# Side-chain swaps in an antibody against a VOC family protein

The target is a VOC family protein from Actinomycetes, possibly a single domain of it: MLCRDEGEIDAYWANLSHVPDSEQCGWCKDRFGISWQIIPENMADLTRRPEQIGVMMGQKKIVIEELENA

The starting antibody Fv, with heavy and light chains each numbered sequentially, is: VH: EVQLQQSGPELVKPGASVKISCKASGYGSDKMNINWMKQSPEKSLEWIGEINPESAGTTDNQKFKAKATLTVDKSSSTAYMQLKSLTSEDSAVYYCARFAVAYWGQGTSVTVSS VL: DIVLTQSPASLAVSLGQRATISCRASESVSLFGLDLLQWYQQKPGQPPKVLIYAADYLESGVPARFSGSGSGTDFSLNIHPVEEDDIAMYFCQQFDEKPYTFGGGTKLEIK

Modelled complex:
């Protein structure tokens, strides 16, 4: 799922994520066991530098501001 | 400019435990996971697990789940790995690292000897 | 688990020639178009040193004679021209899917 901003990410994440232990790098799992990837549409711009990739690898839900500030 | 400094070499007896430290400094130390690796002589590196320094949450390689416990002390920016019930097969160099920025500690040699 | 198969296991190359090392993943290591594969150089008694991140981005301070290529499951490390300082072990690593895994390594020698 490509999201325009953090608000859309938050909305989809809240609706879909049901299995906390499966959460990583924008991936979550719903109550039926289906996996979803919830990322911003500009993810390529947010993962150009190794610092940004390193921060992203530590995230569960994608937090755009943390990648921008990386 | 992030640096990871590991504790010094350990010579221990079979059945003992050891706790290796990895002190992080510099940019990103509170946002990037600390990863732990084992390198035995003539073997490829193996990933032991990771710890999030902010939440203290861990993900462990199932192969090492009974062997290694990962912890973090936020106030000192130090991650720890405890290896328990040591055998000669645990003799290796252990690394902490951050990916993808590729900051690796200098390694901690653990030698398990009778 | 994603298995990374490196080939060859050892490689002897004349100074000034090209060395090519292959890394094949059992599954794609791509995350939203980003290939989460790194190449390392390791000399005896030292930690691994990153050469290439995200499959083909040269790490800062690494000589331009190192380059990476490939995507998805098939990746290569190139060294051209090979210099004496390049005698080392070389590893690929993926960090797309846990457990993170490493290739078995390639020993580079000068003949």
């Amino acid at each position: 799922m490509l999201c325009r901003d953090e608000g859309e990410i938050d909305a989809y994440w809240a609706n879909l994520s049901h299995v906390p232990d499966s959460e990583q790098c924008g991936w979550c799992k719903d109550r039926f066991g289906i996996s979803w990837q919830i990322i911003p549409e500009n993810m390529a711009d947010l993962t150009r530098r190794p610092e940004q990739i390193g921060v992203m690898m530590g995230q569960k839900k994608i937090v755009i501001e943390e990648l921008e500030n990386a | 400019e992030v640096q990871l400094q590991q504790s010094g070499p350990e010579l221990v007896k079979p059945g003992a435990s050891v706790k290796i430290s990895c002190k992080a400094s510099g940019y990103g130390s509170d946002k990037m996971n600390i990863n732990w690796m084992k390198q035995s002589p003539e073997k490829s590196l193996e990933w032991i697990g990771e710890i999030n320094p902010e939440s203290a949450g861990t993900t462990d390689n199932q192969k090492f789940k009974a062997k290694a416990t990962l912890t973090v002390d936020k106030s000192s920016s130090t991650a720890y790995m405890q290896l328990k019930s040591l055998t000669s097969e645990d003799s290796a160099v252990y690394y902490c690292a951050r990916f993808a920025v590729a900051y690796w500690g200098q390694g901690t040699s653990v030698t398990v000897s009778s | 688990d994603i298995v990374l198969t490196q080939s060859p296991a050892s490689l002897a190359v004349s100074l000034g020639q090209r060395a090519t090392i292959s890394c094949r993943a059992s599954e794609s290591v791509s995350l939203f178009g980003l290939d989460l594969l790194q190449w390392y150089q390791q000399k005896p008694g030292q930690p691994p040193k990153v050469l290439i991140y995200a499959a083909d981005y040269l790490e800062s301070g690494v000589p331009a004679r190192f380059s990476g290529s490939g995507s998805g499951t098939d990746f290569s490390l190139n060294i051209h021209p090979v210099e004496e300082d390049d005698i080392a072990m070389y590893f690929c690593q993926q960090f797309d899917e846990k457990p993170y895994t490493f290739g078995g390594g390639t020993k580079l020698e000068i003949k």

All structures here are models, and every effect on binding is predicted from them rather than measured.

## The strands and Glu66

The first design carries light F32H and comes out far behind the start in the prediction. Light Phe32, in CDR-L1, rests against target Gln37 and Ile39 on the strands, plus Met43 and Met56. Histidine is more polar and may suit this greasy patch less, but the model cannot place the variant reliably, so the cause is uncertain.

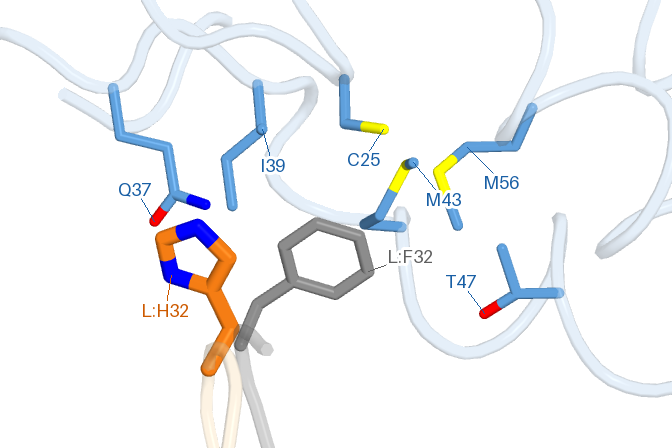
Light F32H overlaid on the earlier pose near target Gln37, Ile39, Met43 and Met56, with the old side chain gray, the new one orange and target residues blue. These views use one predicted model apiece and draw its polar contacts as dashes; the text counts only contacts that most of the models share.

With heavy E54R and A102N, the antibody is expected to be a stronger binder. Glu54 in CDR-H2 has no steady partner, whereas arginine forms a salt bridge with target Glu66, replacing the one from heavy Lys31. Heavy position 102 makes no lasting contact either way. Reversing the charge near an acid is a plausible explanation, though neither swap is tested alone. Both carry forward in the best design so far.

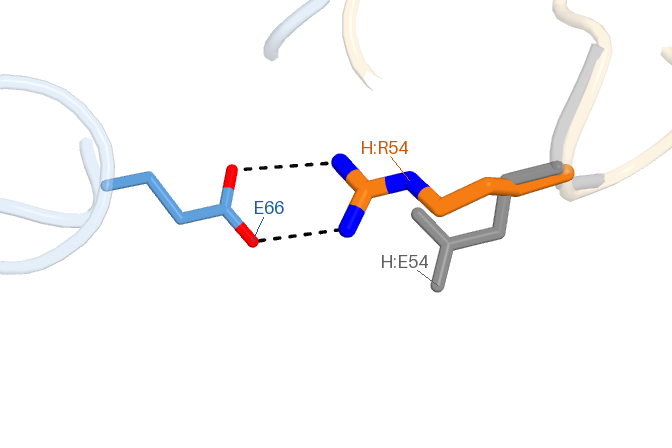
Heavy E54R beside target Glu66.

## Along the Pro50–Gly58 helix

Heavy V101I with light Y53M is predicted to be severely damaging. Heavy Val101 in CDR-H3 contacts target Pro50 and Glu51. Light Tyr53, a framework residue, hydrogen-bonds to the target's Arg48 backbone and lies against Arg49, Pro50 and Ile53. Methionine lacks the ring and hydroxyl, and isoleucine adds bulk, but no dependable pose emerges to show which matters.

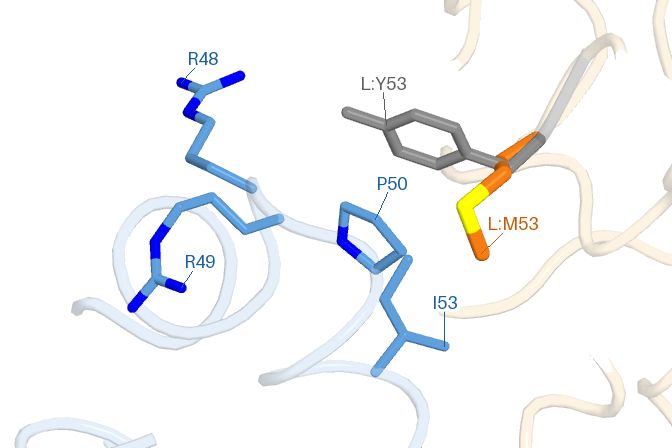
Light Y53M overlaid on the earlier pose near target Arg48, Arg49, Pro50 and Ile53.

Combining heavy N33S and light L34H gives a design that is far inferior by the score. Heavy Asn33 only grazes target Met57 and Gly58, while light Leu34 meets target Ile53. A polar ring may be a poor partner for isoleucine, although the binding geometry is unresolved and either swap could be responsible.

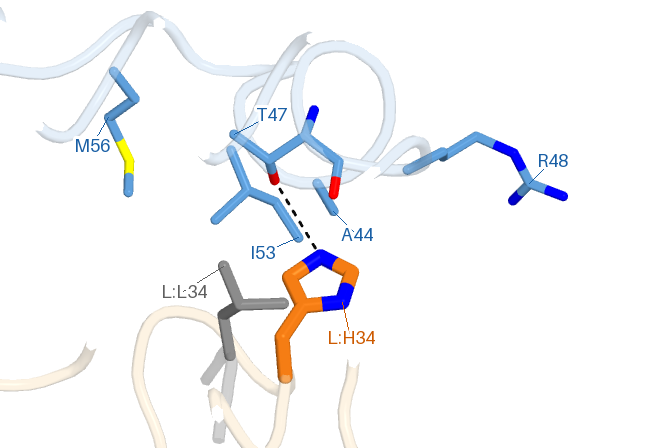
Light L34H near target Thr47, Arg48, Ile53 and Met56.

Heavy F99N is expected to make a weaker binder. Both side chains merely brush target Gly54, yet heavy Asn52 loses its hydrogen bond to the target's Gly58 backbone and heavy Val101 leaves Pro50. The CDR-H3 ring may therefore help position its neighbours.

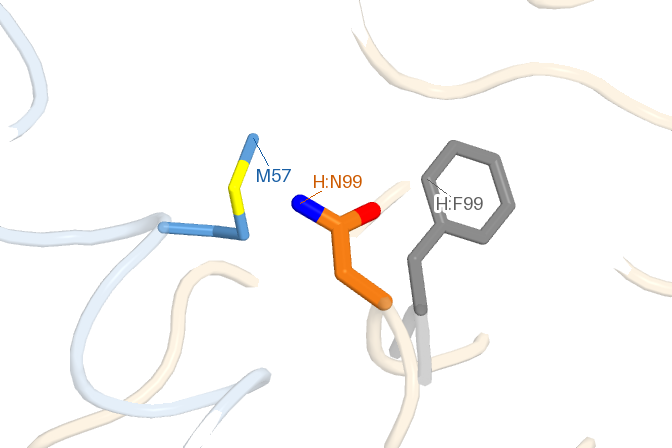
Heavy F99N near target Met57.

## The CDR-L1 contacts

Light L31F together with light Y53L falls far behind in the prediction. Light Leu31 lies against target Cys25 and Met56, where a ring might crowd it, and leucine at 53 cannot supply tyrosine's hydrogen bond. The model finds no convincing placement to separate these possibilities.

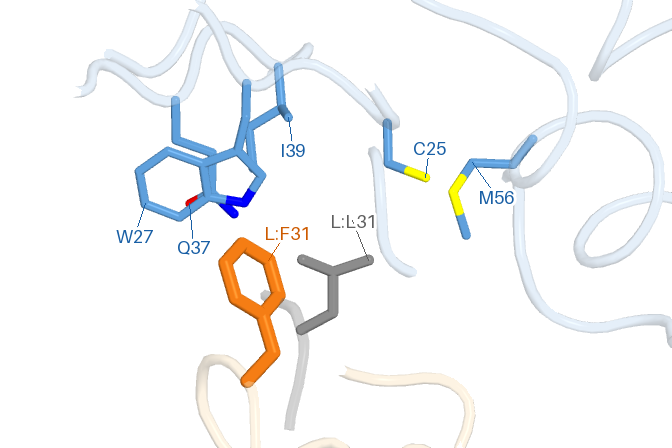
Light L31F overlaid on the earlier pose near target Cys25, Trp27 and Met56.

Light L31W, also paired with light Y53L, is predicted to be highly damaging. Tryptophan is bulkier still, and the pose is again uncertain. Because both designs share Y53L, they do not establish that rings at 31 are the problem.

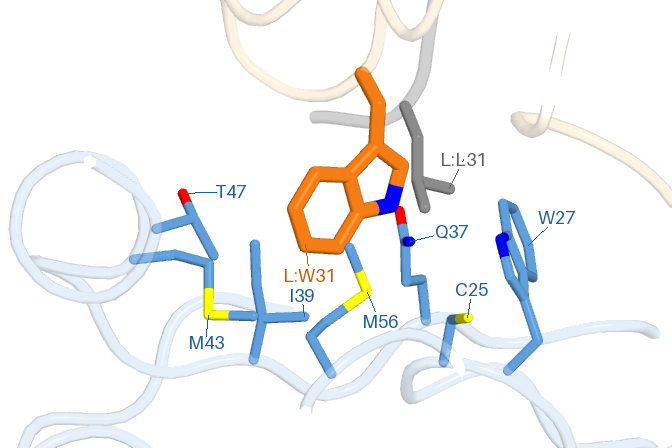
Light L31W near target Cys25, Trp27 and Met56.

The design with light L31R and K98R is inferior by the score. Light Arg31 keeps target Cys25 but loses Met56. In CDR-L3, Arg98 trades lysine's faint contact with target Gln24 for a hydrogen bond to the Met57 backbone, and light Phe32 also reaches Cys25. These gains may not repay the lost hydrophobic contact.

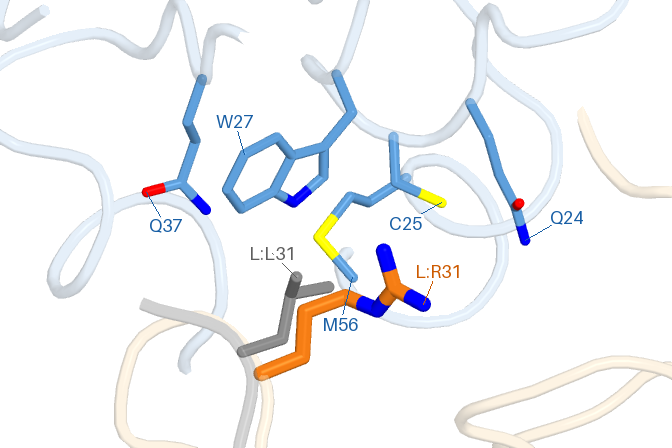
Light L31R near target Gln24, Cys25 and Met56.

Swapping in light L34F and L36F is expected to yield a much weaker binder. The leucines meet target Ile53 and Met57, respectively, a helical turn apart. Phenylalanines preserve the hydrophobic character, so excess bulk is a reasonable suspicion, but there is no trustworthy pose to confirm it.

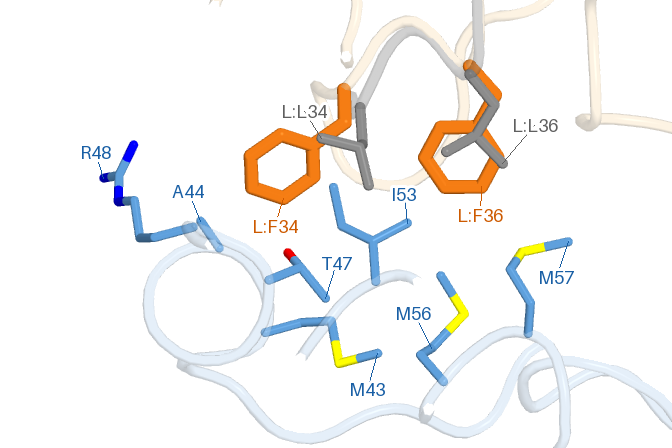
Light L34F and L36F overlaid on the earlier pose near target Ile53 and Met57.

## The Thr47–Arg49 loop and adjoining helix

Heavy M32F plus light Y53W comes out well behind in the prediction, by a large margin. Heavy Phe32 retains methionine's contacts with target Glu51, Gly54 and Val55. Light Trp53 covers tyrosine's patch but loses the hydrogen bond to the Arg48 backbone. Although light Lys98 gains target Gln24, heavy Asn52 loses Gly58, heavy Ala100 loses Pro50 and light Leu31 loses Met56. The larger side chains may shift the whole fit.

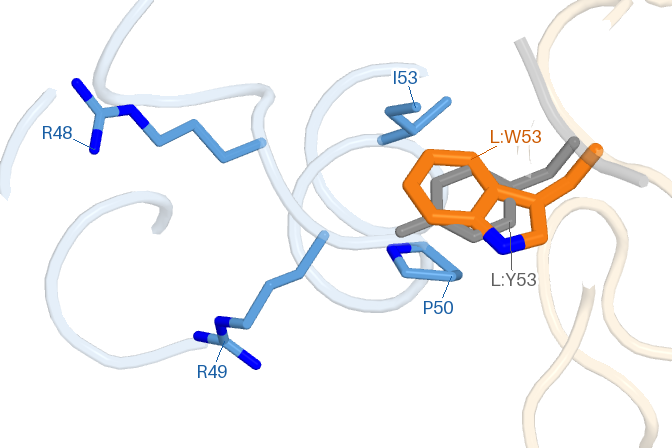
Light Y53W against target Arg48, Arg49, Pro50 and Ile53.

Light Y57R is predicted to be advantageous. Tyrosine at this CDR-L2 position only skims target Arg48, whereas arginine hydrogen-bonds to the backbone of Thr47 and Arg48. Its long, flexible side chain probably reaches the loop's carbonyl oxygens, despite the positive residues nearby. The swap joins the best design so far.

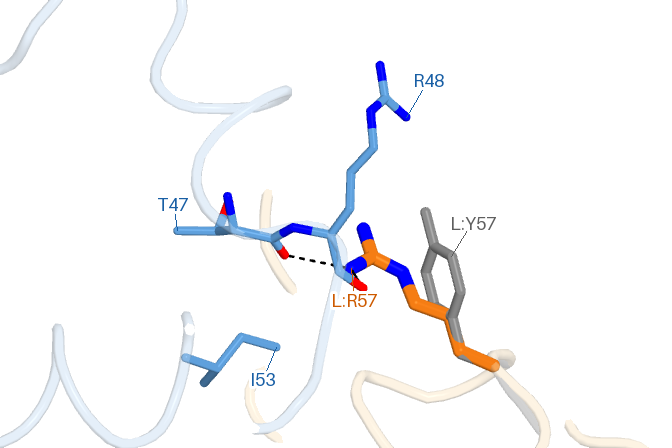
Light Y57R beside target Thr47, Arg48 and Ile53.

With heavy R54N and light L36P, a weaker binder is expected. Heavy Asn54 cannot keep the salt bridge to target Glu66, light Pro36 loses leucine's contact with Met57, and heavy Asn52 releases Gly58. Heavy Phe99 and light Tyr100 pick up Met57, and light Phe32 gains Cys25, apparently without making up the difference.

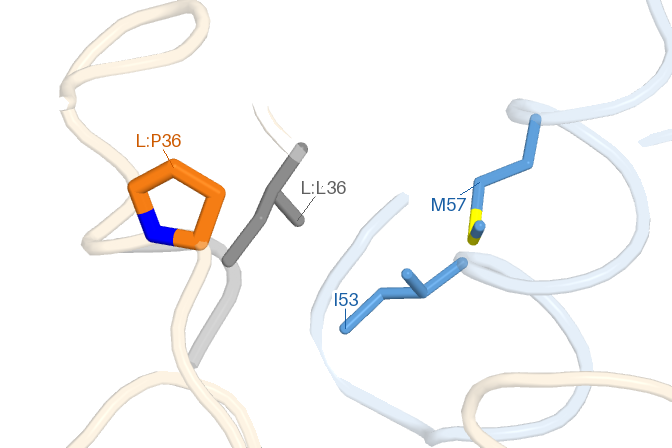
Light L36P near target Ile53 and Met57.

## The wider light-chain face

Light F32H, now made in the best design so far, is predicted to be tolerated, with essentially no change. Histidine keeps target Gln37, Ile39 and Met43, gives up Thr47 and Met56, and adds Trp27, along with hydrogen bonds to Gln37 and the Cys25 backbone. Polar gains may balance the lost packing. The contacts do not explain the contrast with the first design, but polarity alone clearly cannot account for that result. The swap is not retained here.

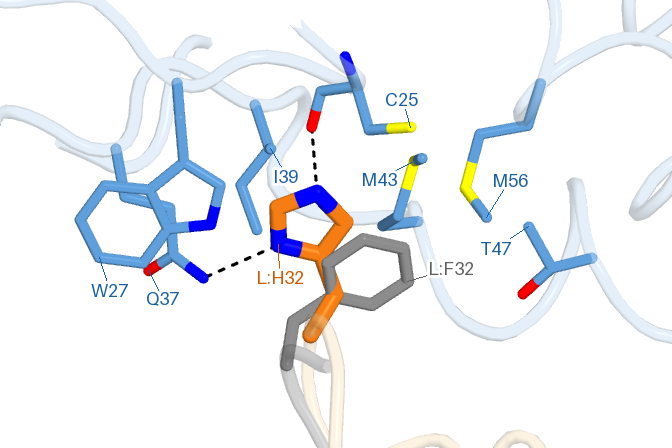
Light F32H among target Cys25, Trp27, Gln37, Ile39 and Met43.

Light Y53A proves inferior by the score. Alanine loses the hydrogen bond to the target's Arg48 backbone and the contact with Ile53, and scarcely reaches Pro50. Heavy Ala100 also leaves Pro50, while light Phe32 gains Cys25. As a lone swap, this is the clearest evidence that the framework tyrosine contributes.

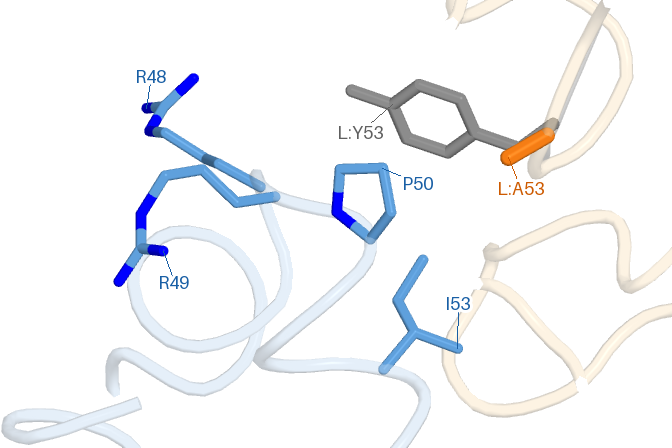
Light Y53A near target Arg48, Arg49, Pro50 and Ile53.

Pairing light F32H with light F95I comes out ahead in the prediction. Light His32 makes the same hydrogen bonds as before. In CDR-L3, Ile95 keeps phenylalanine's contact with target Met57 but drops Ile53. Heavy Phe99 and light Tyr100 gain Met57 as light Leu36 leaves it, and the hydrogen bonds from heavy Asn52 to Gly58 and light Lys98 to Gln24 disappear. Since F32H alone is neutral in this background, F95I probably tips the balance, perhaps by letting its neighbours repack, though it may need the histidine. Both swaps enter the best design so far.

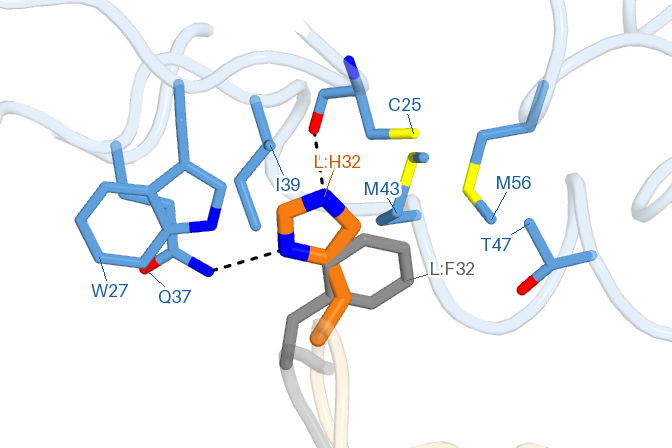
Light F32H with target Cys25, Trp27, Gln37, Ile39 and Met43.

Light D96S leaves the score about level. Neither side chain at this CDR-L3 position holds a target contact, and the return of heavy Asn52's hydrogen bond to target Gly58 brings no evident benefit. Aspartate stays.

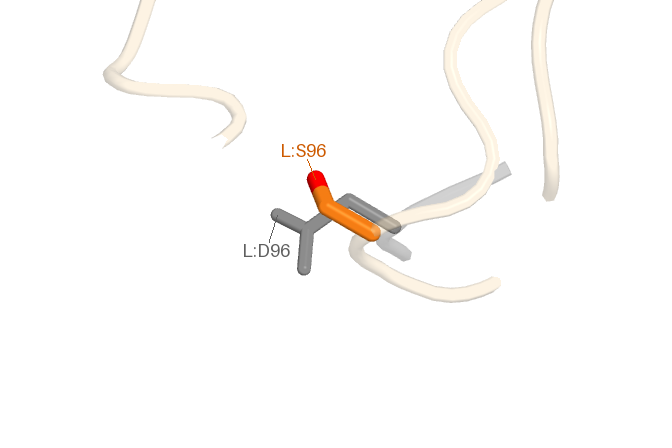
Light D96S, with no target residue close enough to draw.

## What the target favors

The best design overall carries heavy E54R and A102N with light F32H, Y57R and F95I. It is expected to bind much more strongly than the start, although its modelled interface is only moderately certain.

Its sequence is: VH: EVQLQQSGPELVKPGASVKISCKASGYGSDKMNINWMKQSPEKSLEWIGEINPRSAGTTDNQKFKAKATLTVDKSSSTAYMQLKSLTSEDSAVYYCARFAVNYWGQGTSVTVSS VL: DIVLTQSPASLAVSLGQRATISCRASESVSLHGLDLLQWYQQKPGQPPKVLIYAADRLESGVPARFSGSGSGTDFSLNIHPVEEDDIAMYFCQQIDEKPYTFGGGTKLEIK

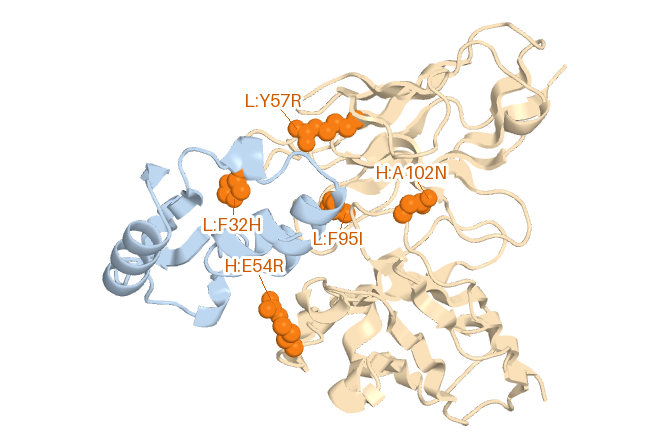
The final complex, with the target pale blue, the binder pale orange and the changed side chains as orange spheres.

The predictions favor modestly sized hydrophobic side chains along the target's Pro50–Gly58 helix: heavy Met32, Ala100 and Val101, and light Leu34 and Ile95. The rings of heavy Phe99 and light Tyr100 complete the cover over target Met57, and light Leu31 meets Cys25.

Around this core, they favor well-placed polar groups: light Tyr53 and Arg57 for the backbone of the Thr47–Arg49 loop, and a positive heavy Arg54 for Glu66. Against the strands, light position 32 takes phenylalanine or, in the later backgrounds, a hydrogen-bonding histidine.

The predictions discourage replacing light Tyr53 or making heavy Phe99 small and polar. Bulkier or more polar residues at light 31, 34 and 36 also look risky, though that evidence comes only from paired swaps.